Reshaping a nanobody against a DUF7660 family protein

The target was a DUF7660 family protein from Pelagicoccus sp. SDUM812003: MTTEHIQSKDDLVAHLGMIRSDFEKNGSNWENESLPNYLEAFQAFLEATESYYKNRKENIDEVNTWRVIADCFSAARIYE

The starting binder was a nanobody, numbered here sequentially along its chain: QVQLQESGGGLVQPGGSLRLSCAASGDDFDLYFMGWYRQAPGHQRELVAVKLAEGISRYTESVKGRFTISRDNARKMVYLQMNSLKPEDTAVYYCNAVNALSVLSRPEEYEYWGQGTQVTVSS

Predicted structure:
């Protein structure tokens, strides 16, 4: 439903392009605009991914790793 | 918020073609995955096609080679070209938009649906 369509390396590459475009257009809406803050948020969300997917009735062992990484990049914009 | 309106459905003979259109309104159209789903009576709504990015499309197996999804970001339009139609393609077809960056968002804030357009392939 949400990011479940992200299944491959090429999908992740395209996703990063979308994130870059979002920063260029809407970067002032990002909670984590600086690189240090963004990396901290990425780290924190990555640590939380098992719980995140479990709350959505998904087992992280069955979630595509490219999708997990894409979700981390997206979450890092606003996670805290 | 995004509003979606489908058009182009109708009655067609087996082997025929239709082109569905979806007009979107709202900001940041280029940040959405755009897709087509369908629902036949008594069945769950199923994915037909999704356009993840320029050059990246996915299709359910039963429509590969027959259907083509495309989008025009400047006009905020999404299309589904449906060729070689079969009676089993009969369904209501829904346009769908999902904010590709929507992790941590509530569903009502990241996913939008049209009202649907009927496609009927008569045997």

The site combined the target's N-terminal stretch, the helix face from D10 to N26, and a largely hydrophobic patch around Y52, A75 and I78. The binder's CDR1 and CDR2 lay along that helix, while CDR3 reached into the patch. All the structures and outcomes we will see were computed, and none was measured. Each round started from the best design so far and was judged against it.

We began with Y32V+L104F. In the binder, Y32 only grazed target M18, while L104 nestled among target F45, Y52, A75, I78 and Y79. For binding, the pair was predicted to be detrimental. The variant had no reliable pose. Phenylalanine may have crowded the patch, or Y32 may have supported its own loop.

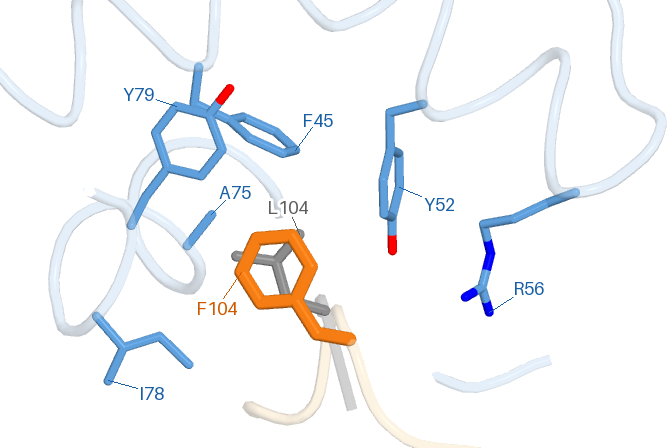
L104F beside target F45, Y52, A75, I78 and Y79, with the old side chain gray, the new one orange and target residues blue. In every panel, a dashed line is a polar contact in that particular model; the text follows the consensus of the predictions, so the two can differ.

Round two was L52K+L101Y. The binder's L52 rested on target H5 and D11. Its L101 lay against target M18, I19, D22 and R77, with a backbone hydrogen bond to R77. The replacements greatly destabilized the modelled complex, and no trustworthy pose emerged. A tyrosine may not fit in so enclosed a spot, though the lysine could also have been responsible.

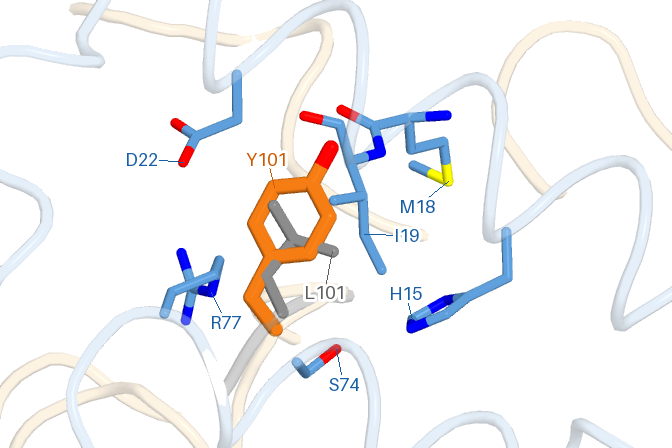
L101Y laid onto the earlier design's pose, with target H15, M18, I19, D22 and R77.

L52N+R58Y changed that same CDR2 leucine, along with the arginine that formed a salt bridge to target D11. The predicted grip loosened. Again the pose was uncertain, but tyrosine cannot supply arginine's charge and asparagine offers less nonpolar surface than leucine, so either could have mattered.

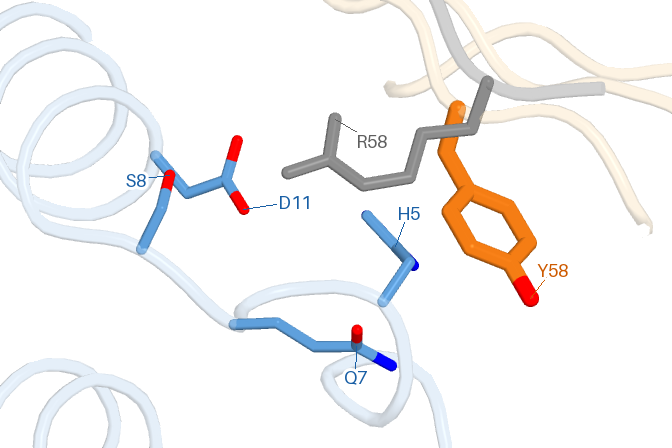
R58Y with target H5, Q7, S8 and D11.

Next came D28N+E109D. Binder D28 brushed target K25 and N26, and E109 had no lasting contact. Affinity was expected to stay about where it was. The new N28 brushed only target N26, and D109 remained uninvolved, suggesting that these peripheral positions had little to lose.

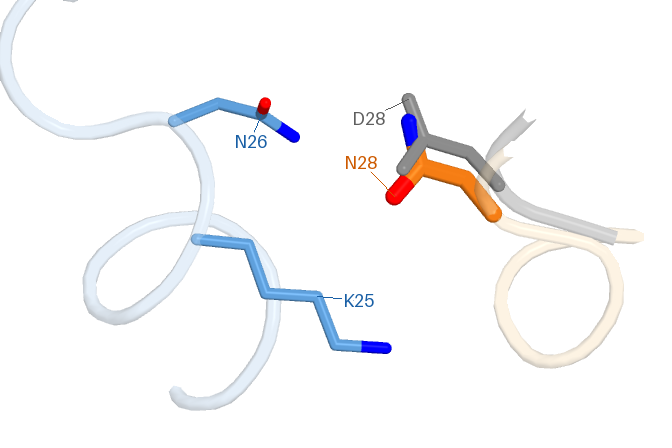
D28N with target K25 and N26.

Round five tried D30E+F33Y in CDR1. D30 made a salt bridge with target K25, and F33 sat against target H5, I6 and M18. This form was predicted to grip more tightly, and it became the best design so far. E30 kept the bridge. Y33 gave up target H5 but kept I6 and M18, and it hydrogen-bonded to target H15. The added hydroxyl was a plausible source of the gain, although glutamate's longer reach may have contributed.

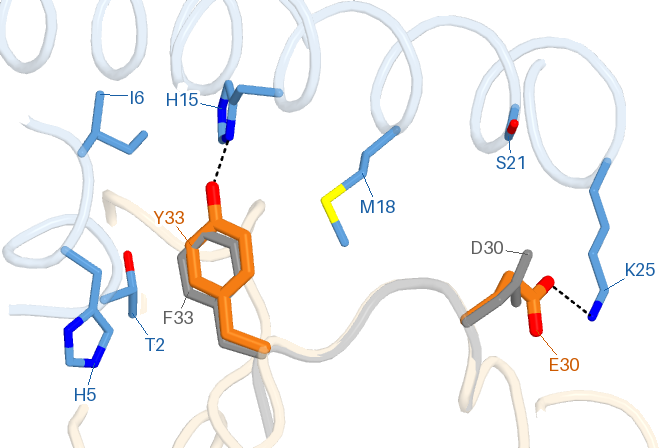
D30E+F33Y with target H5, I6, H15, M18 and K25.

S102A altered a CDR3 serine that lightly touched target T2 and R77. The replacement was predicted to be strongly beneficial and was carried forward. A102 merely skimmed target T2, so its contacts did not explain the gain. Perhaps alanine favored the loop's bound shape, or removed a hydroxyl that lacked a good partner.

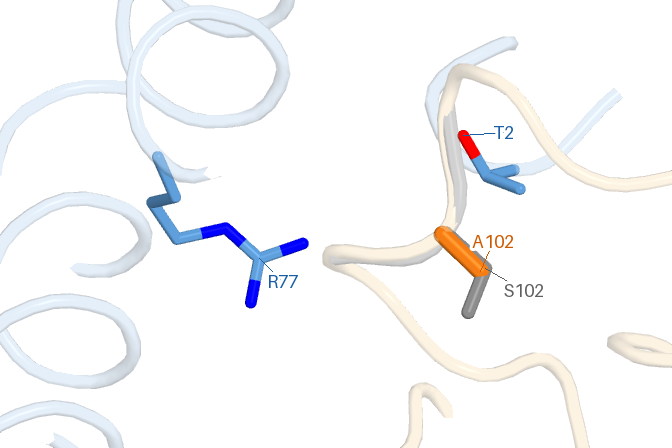
S102A with target T2 and R77.

E109D+E111D shortened two CDR3 glutamates, neither of which held a steady target contact at this stage. The modelled complex was greatly destabilized. The aspartates made no steady contact either, but the rest of the loop changed. Binder L101 lost target H15 and M18, and V103 lost a backbone hydrogen bond to target Y52, while Y110 gained a hydrogen bond to target R56. The pair may have acted indirectly, through loop shape.

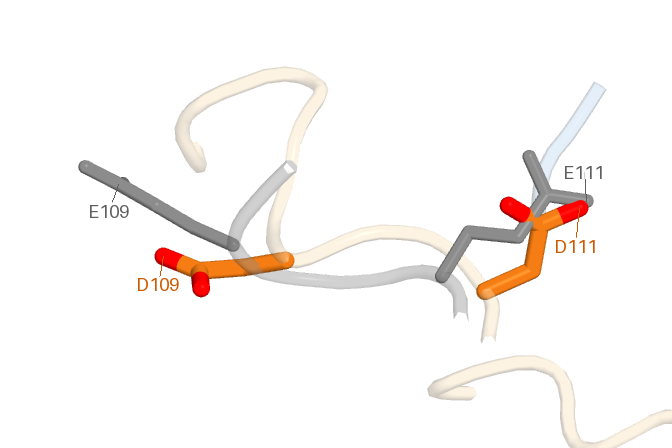
E109D+E111D, with no target residue near enough to draw.

In round eight, N99K replaced a binder asparagine that only skimmed target T2. The predicted grip neither tightened nor loosened appreciably, so the design stayed as it was. Lysine skimmed the same residue, apparently finding no partner for its charge.

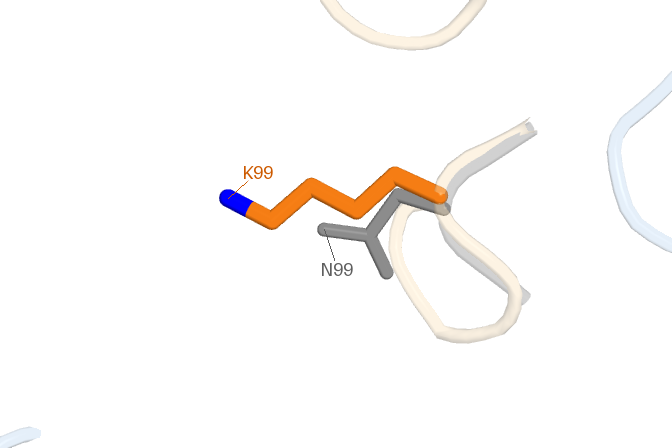
N99K, with no target residue close enough to show.

Y32D+A100I involved two binder residues near target M18, which Y32 grazed and A100 pressed against. Affinity was expected to fall sharply, and the variant could not be placed with confidence. Isoleucine may have been too bulky for alanine's space. Alternatively, the Y32 ring may have mattered structurally, since both variants lacking it lost a reliable pose.

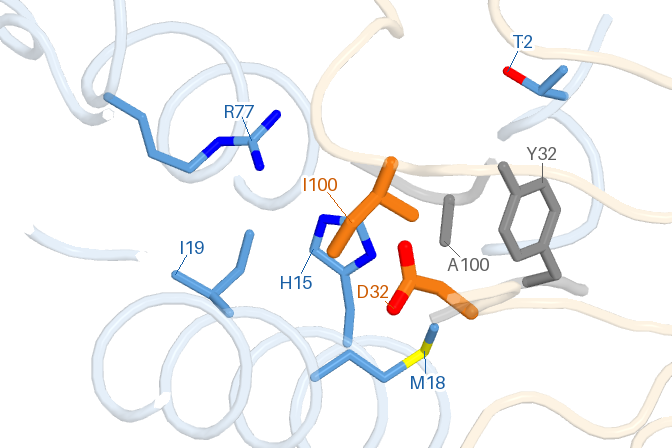
Y32D+A100I with target T2, H15, M18, I19 and R77.

Then came E30I+I56M. Binder E30 held the salt bridge to target K25, and I56 leaned on target D10. This form was predicted to grip far less tightly. I30 just reached target M18, and M56 just reached target D11. Losing the charge pair probably hurt, but the packing on D10 vanished with it, so the costs could not be separated.

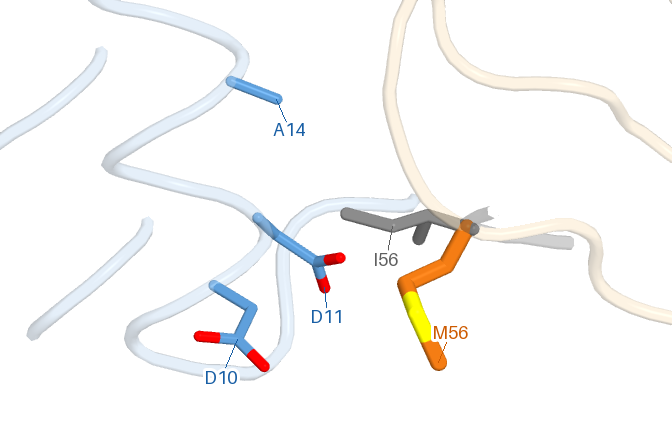
I56M with target D10, D11 and A14.

S105A changed a CDR3 serine in glancing contact with target R56. For predicted binding, it was essentially neutral and was not kept. Alanine made the same faint contact, so this hydroxyl seemed to contribute little.

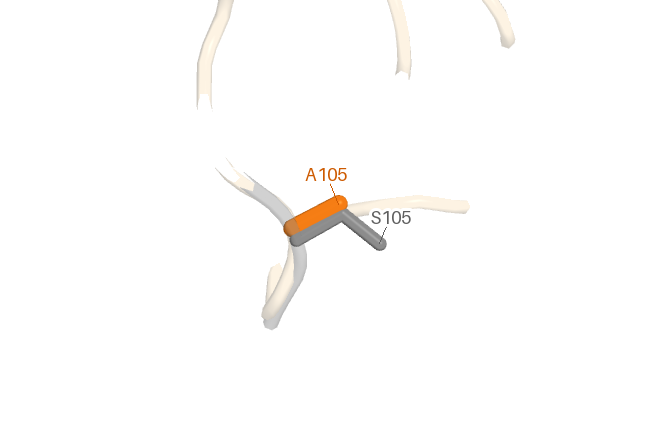
S105A, with no target residue within drawing range.

Round twelve was Y33F+L52M. Binder Y33 hydrogen-bonded to target H15 and lay on M18, while L52 rested on target H5 and D11. The pair destabilized the computed complex. F33 returned to target H5, I6 and M18, without the hydrogen bond. M52 added target I6 to its contacts, and binder I56 slipped off target D10. The extra nonpolar contact apparently did not make up for these losses.

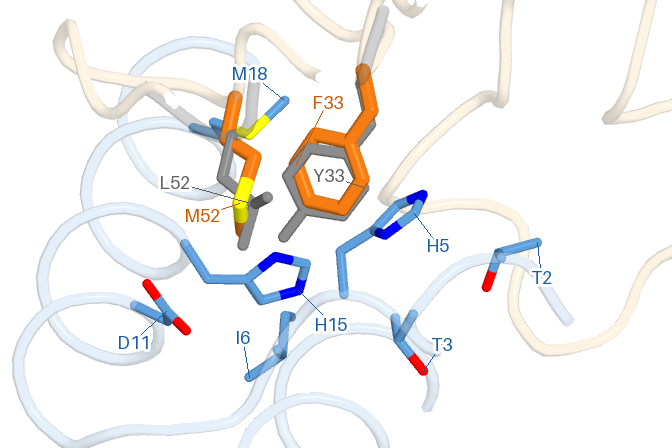
Y33F+L52M with target H5, I6, D11, H15 and M18.

R58K+L101V shortened two contact residues. Binder R58 paired with target D11, and L101 touched target H15, M18, I19, D22 and R77. The modelled grip loosened. K58 kept the salt bridge and V101 kept the backbone bond to R77, but valine no longer reached H15. Binder L31 also moved from target M18 to S21, and Y110 left target M1. Valine may have underfilled its space, or lysine may have been a poorer partner for D11.

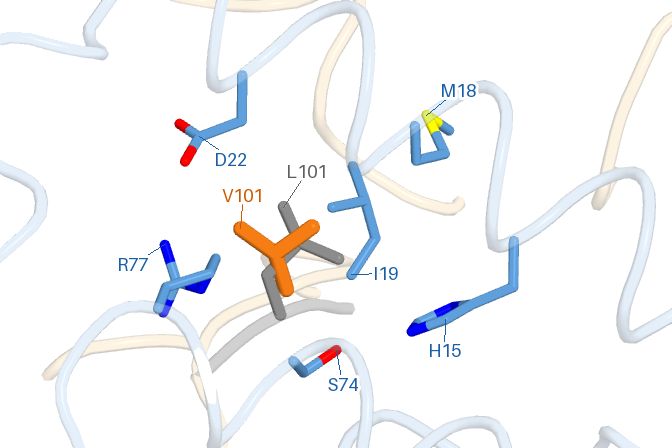
L101V with target H15, M18, I19, D22 and R77.

Y33F+V103W again removed the hydroxyl bonded to target H15. It also replaced a valine that sat against target Y52, D71, S74 and A75, with backbone hydrogen bonds to target Y52 and R56. Affinity was expected to drop steeply. No dependable pose was found. Since F33 had been compatible with a defined pose before, tryptophan's bulk was the likelier cause.

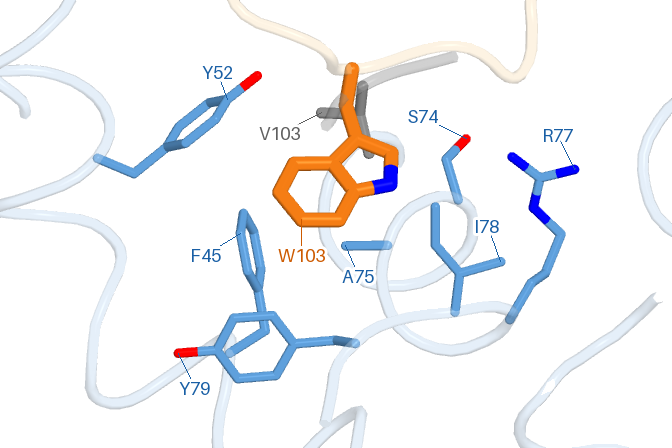
V103W with target F45, Y52, S74, A75 and I78.

Round fifteen combined L31Y+N99K. Binder L31 lay on target M18 and D22, and N99 skimmed target T2. This form was predicted to grip more tightly and became the best design so far. Y31 kept both contacts, added target S21 and hydrogen-bonded to its backbone. Elsewhere, binder Y33 settled against target H15, and A100 gained a backbone hydrogen bond to target T2. K99 still only skimmed T2 and had been neutral alone, so the tyrosine probably drove the gain.

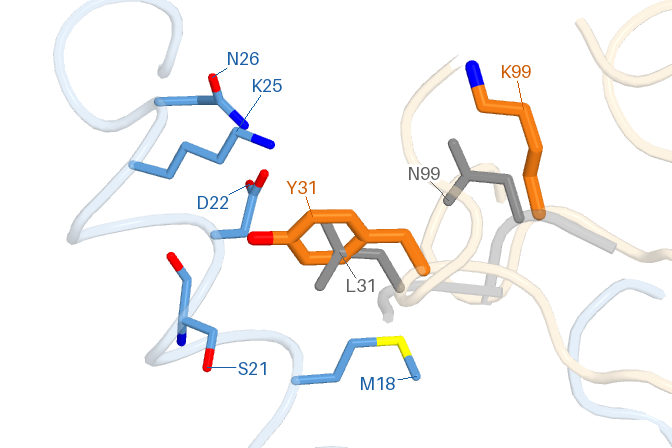
L31Y+N99K with target M18, S21, D22, K25 and N26.

E111D was then tried alone, at a binder position still without steady target contact. Its predicted effect on binding was roughly neutral, and it was not adopted. D111 stayed uninvolved, while binder V103 gained packing on target Y52 and A100 lost its bond to target T2. The penalty in round seven may therefore have required both aspartates, or depended on that earlier design.

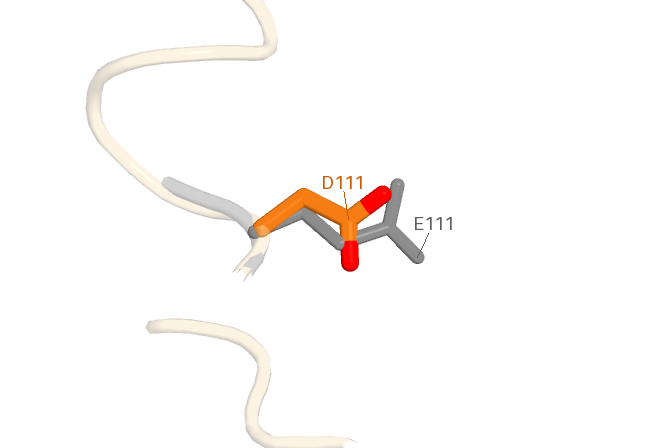
E111D, with no target residue close enough to appear.

In A53E+Y110V, binder A53 had been grazing target A14, and Y110 had covered target M1 and T2. The modelled complex was greatly destabilized. E53 now pressed on A14, and V110 retained only T2. Binder V103 gained packing on target Y52, but Y33 lost its packing on target H15, I56 left target D10, and A100 lost its bond to target T2. A larger acid near the target's acidic D10 and D11 may have disturbed the fit, as may the loss of the aromatic ring.

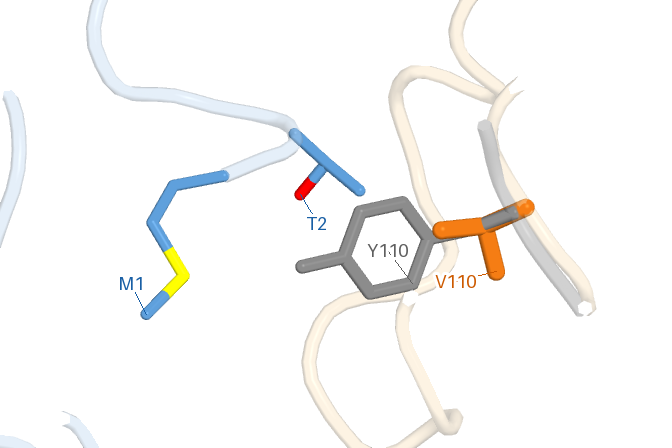
Y110V with target M1 and T2.

The best design overall came from round fifteen. It carried D30E+L31Y+F33Y+N99K+S102A and was predicted to bind far better than the start, with a confidently modelled interface.

Its sequence was: QVQLQESGGGLVQPGGSLRLSCAASGDDFEYYYMGWYRQAPGHQRELVAVKLAEGISRYTESVKGRFTISRDNARKMVYLQMNSLKPEDTAVYYCNAVKALAVLSRPEEYEYWGQGTQVTVSS

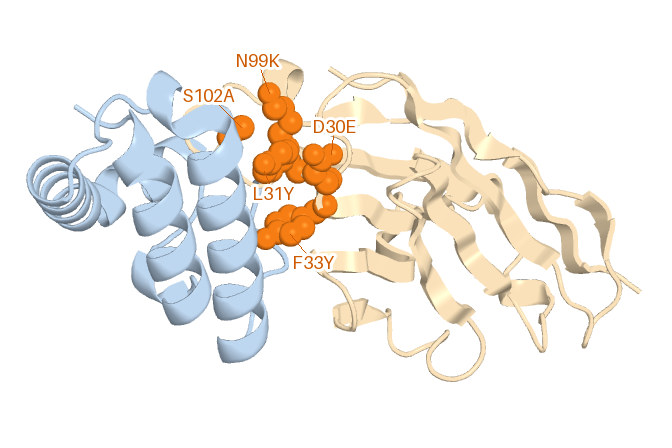
The whole final complex, with the target pale blue, the binder pale orange and side chains that differ from the start as orange spheres.

So what did this target want from a binder? The predictions favored a compact hydrophobic CDR3, with A100 against target M18, L101 between target M18, I19 and R77, and V103 and L104 in the patch around target A75. Alanine at binder position 102 gave the clearest single gain. In CDR1 they favored tyrosines at 31 and 33, hydrogen-bonding to the target's S21 backbone and H15, and an acid at 30 facing target K25. In CDR2 they favored keeping L52 and I56 against target H5, D10 and D11, with R58 pairing with D11. Binder Y110 covered the target's first two residues.

The predictions argued against bulkier side chains at binder positions 100, 101, 103 and 104, against replacing Y32, A53 or Y110, and against shortening E109 and E111 together. Those cautions all came from paired replacements, so the share of each position remained uncertain.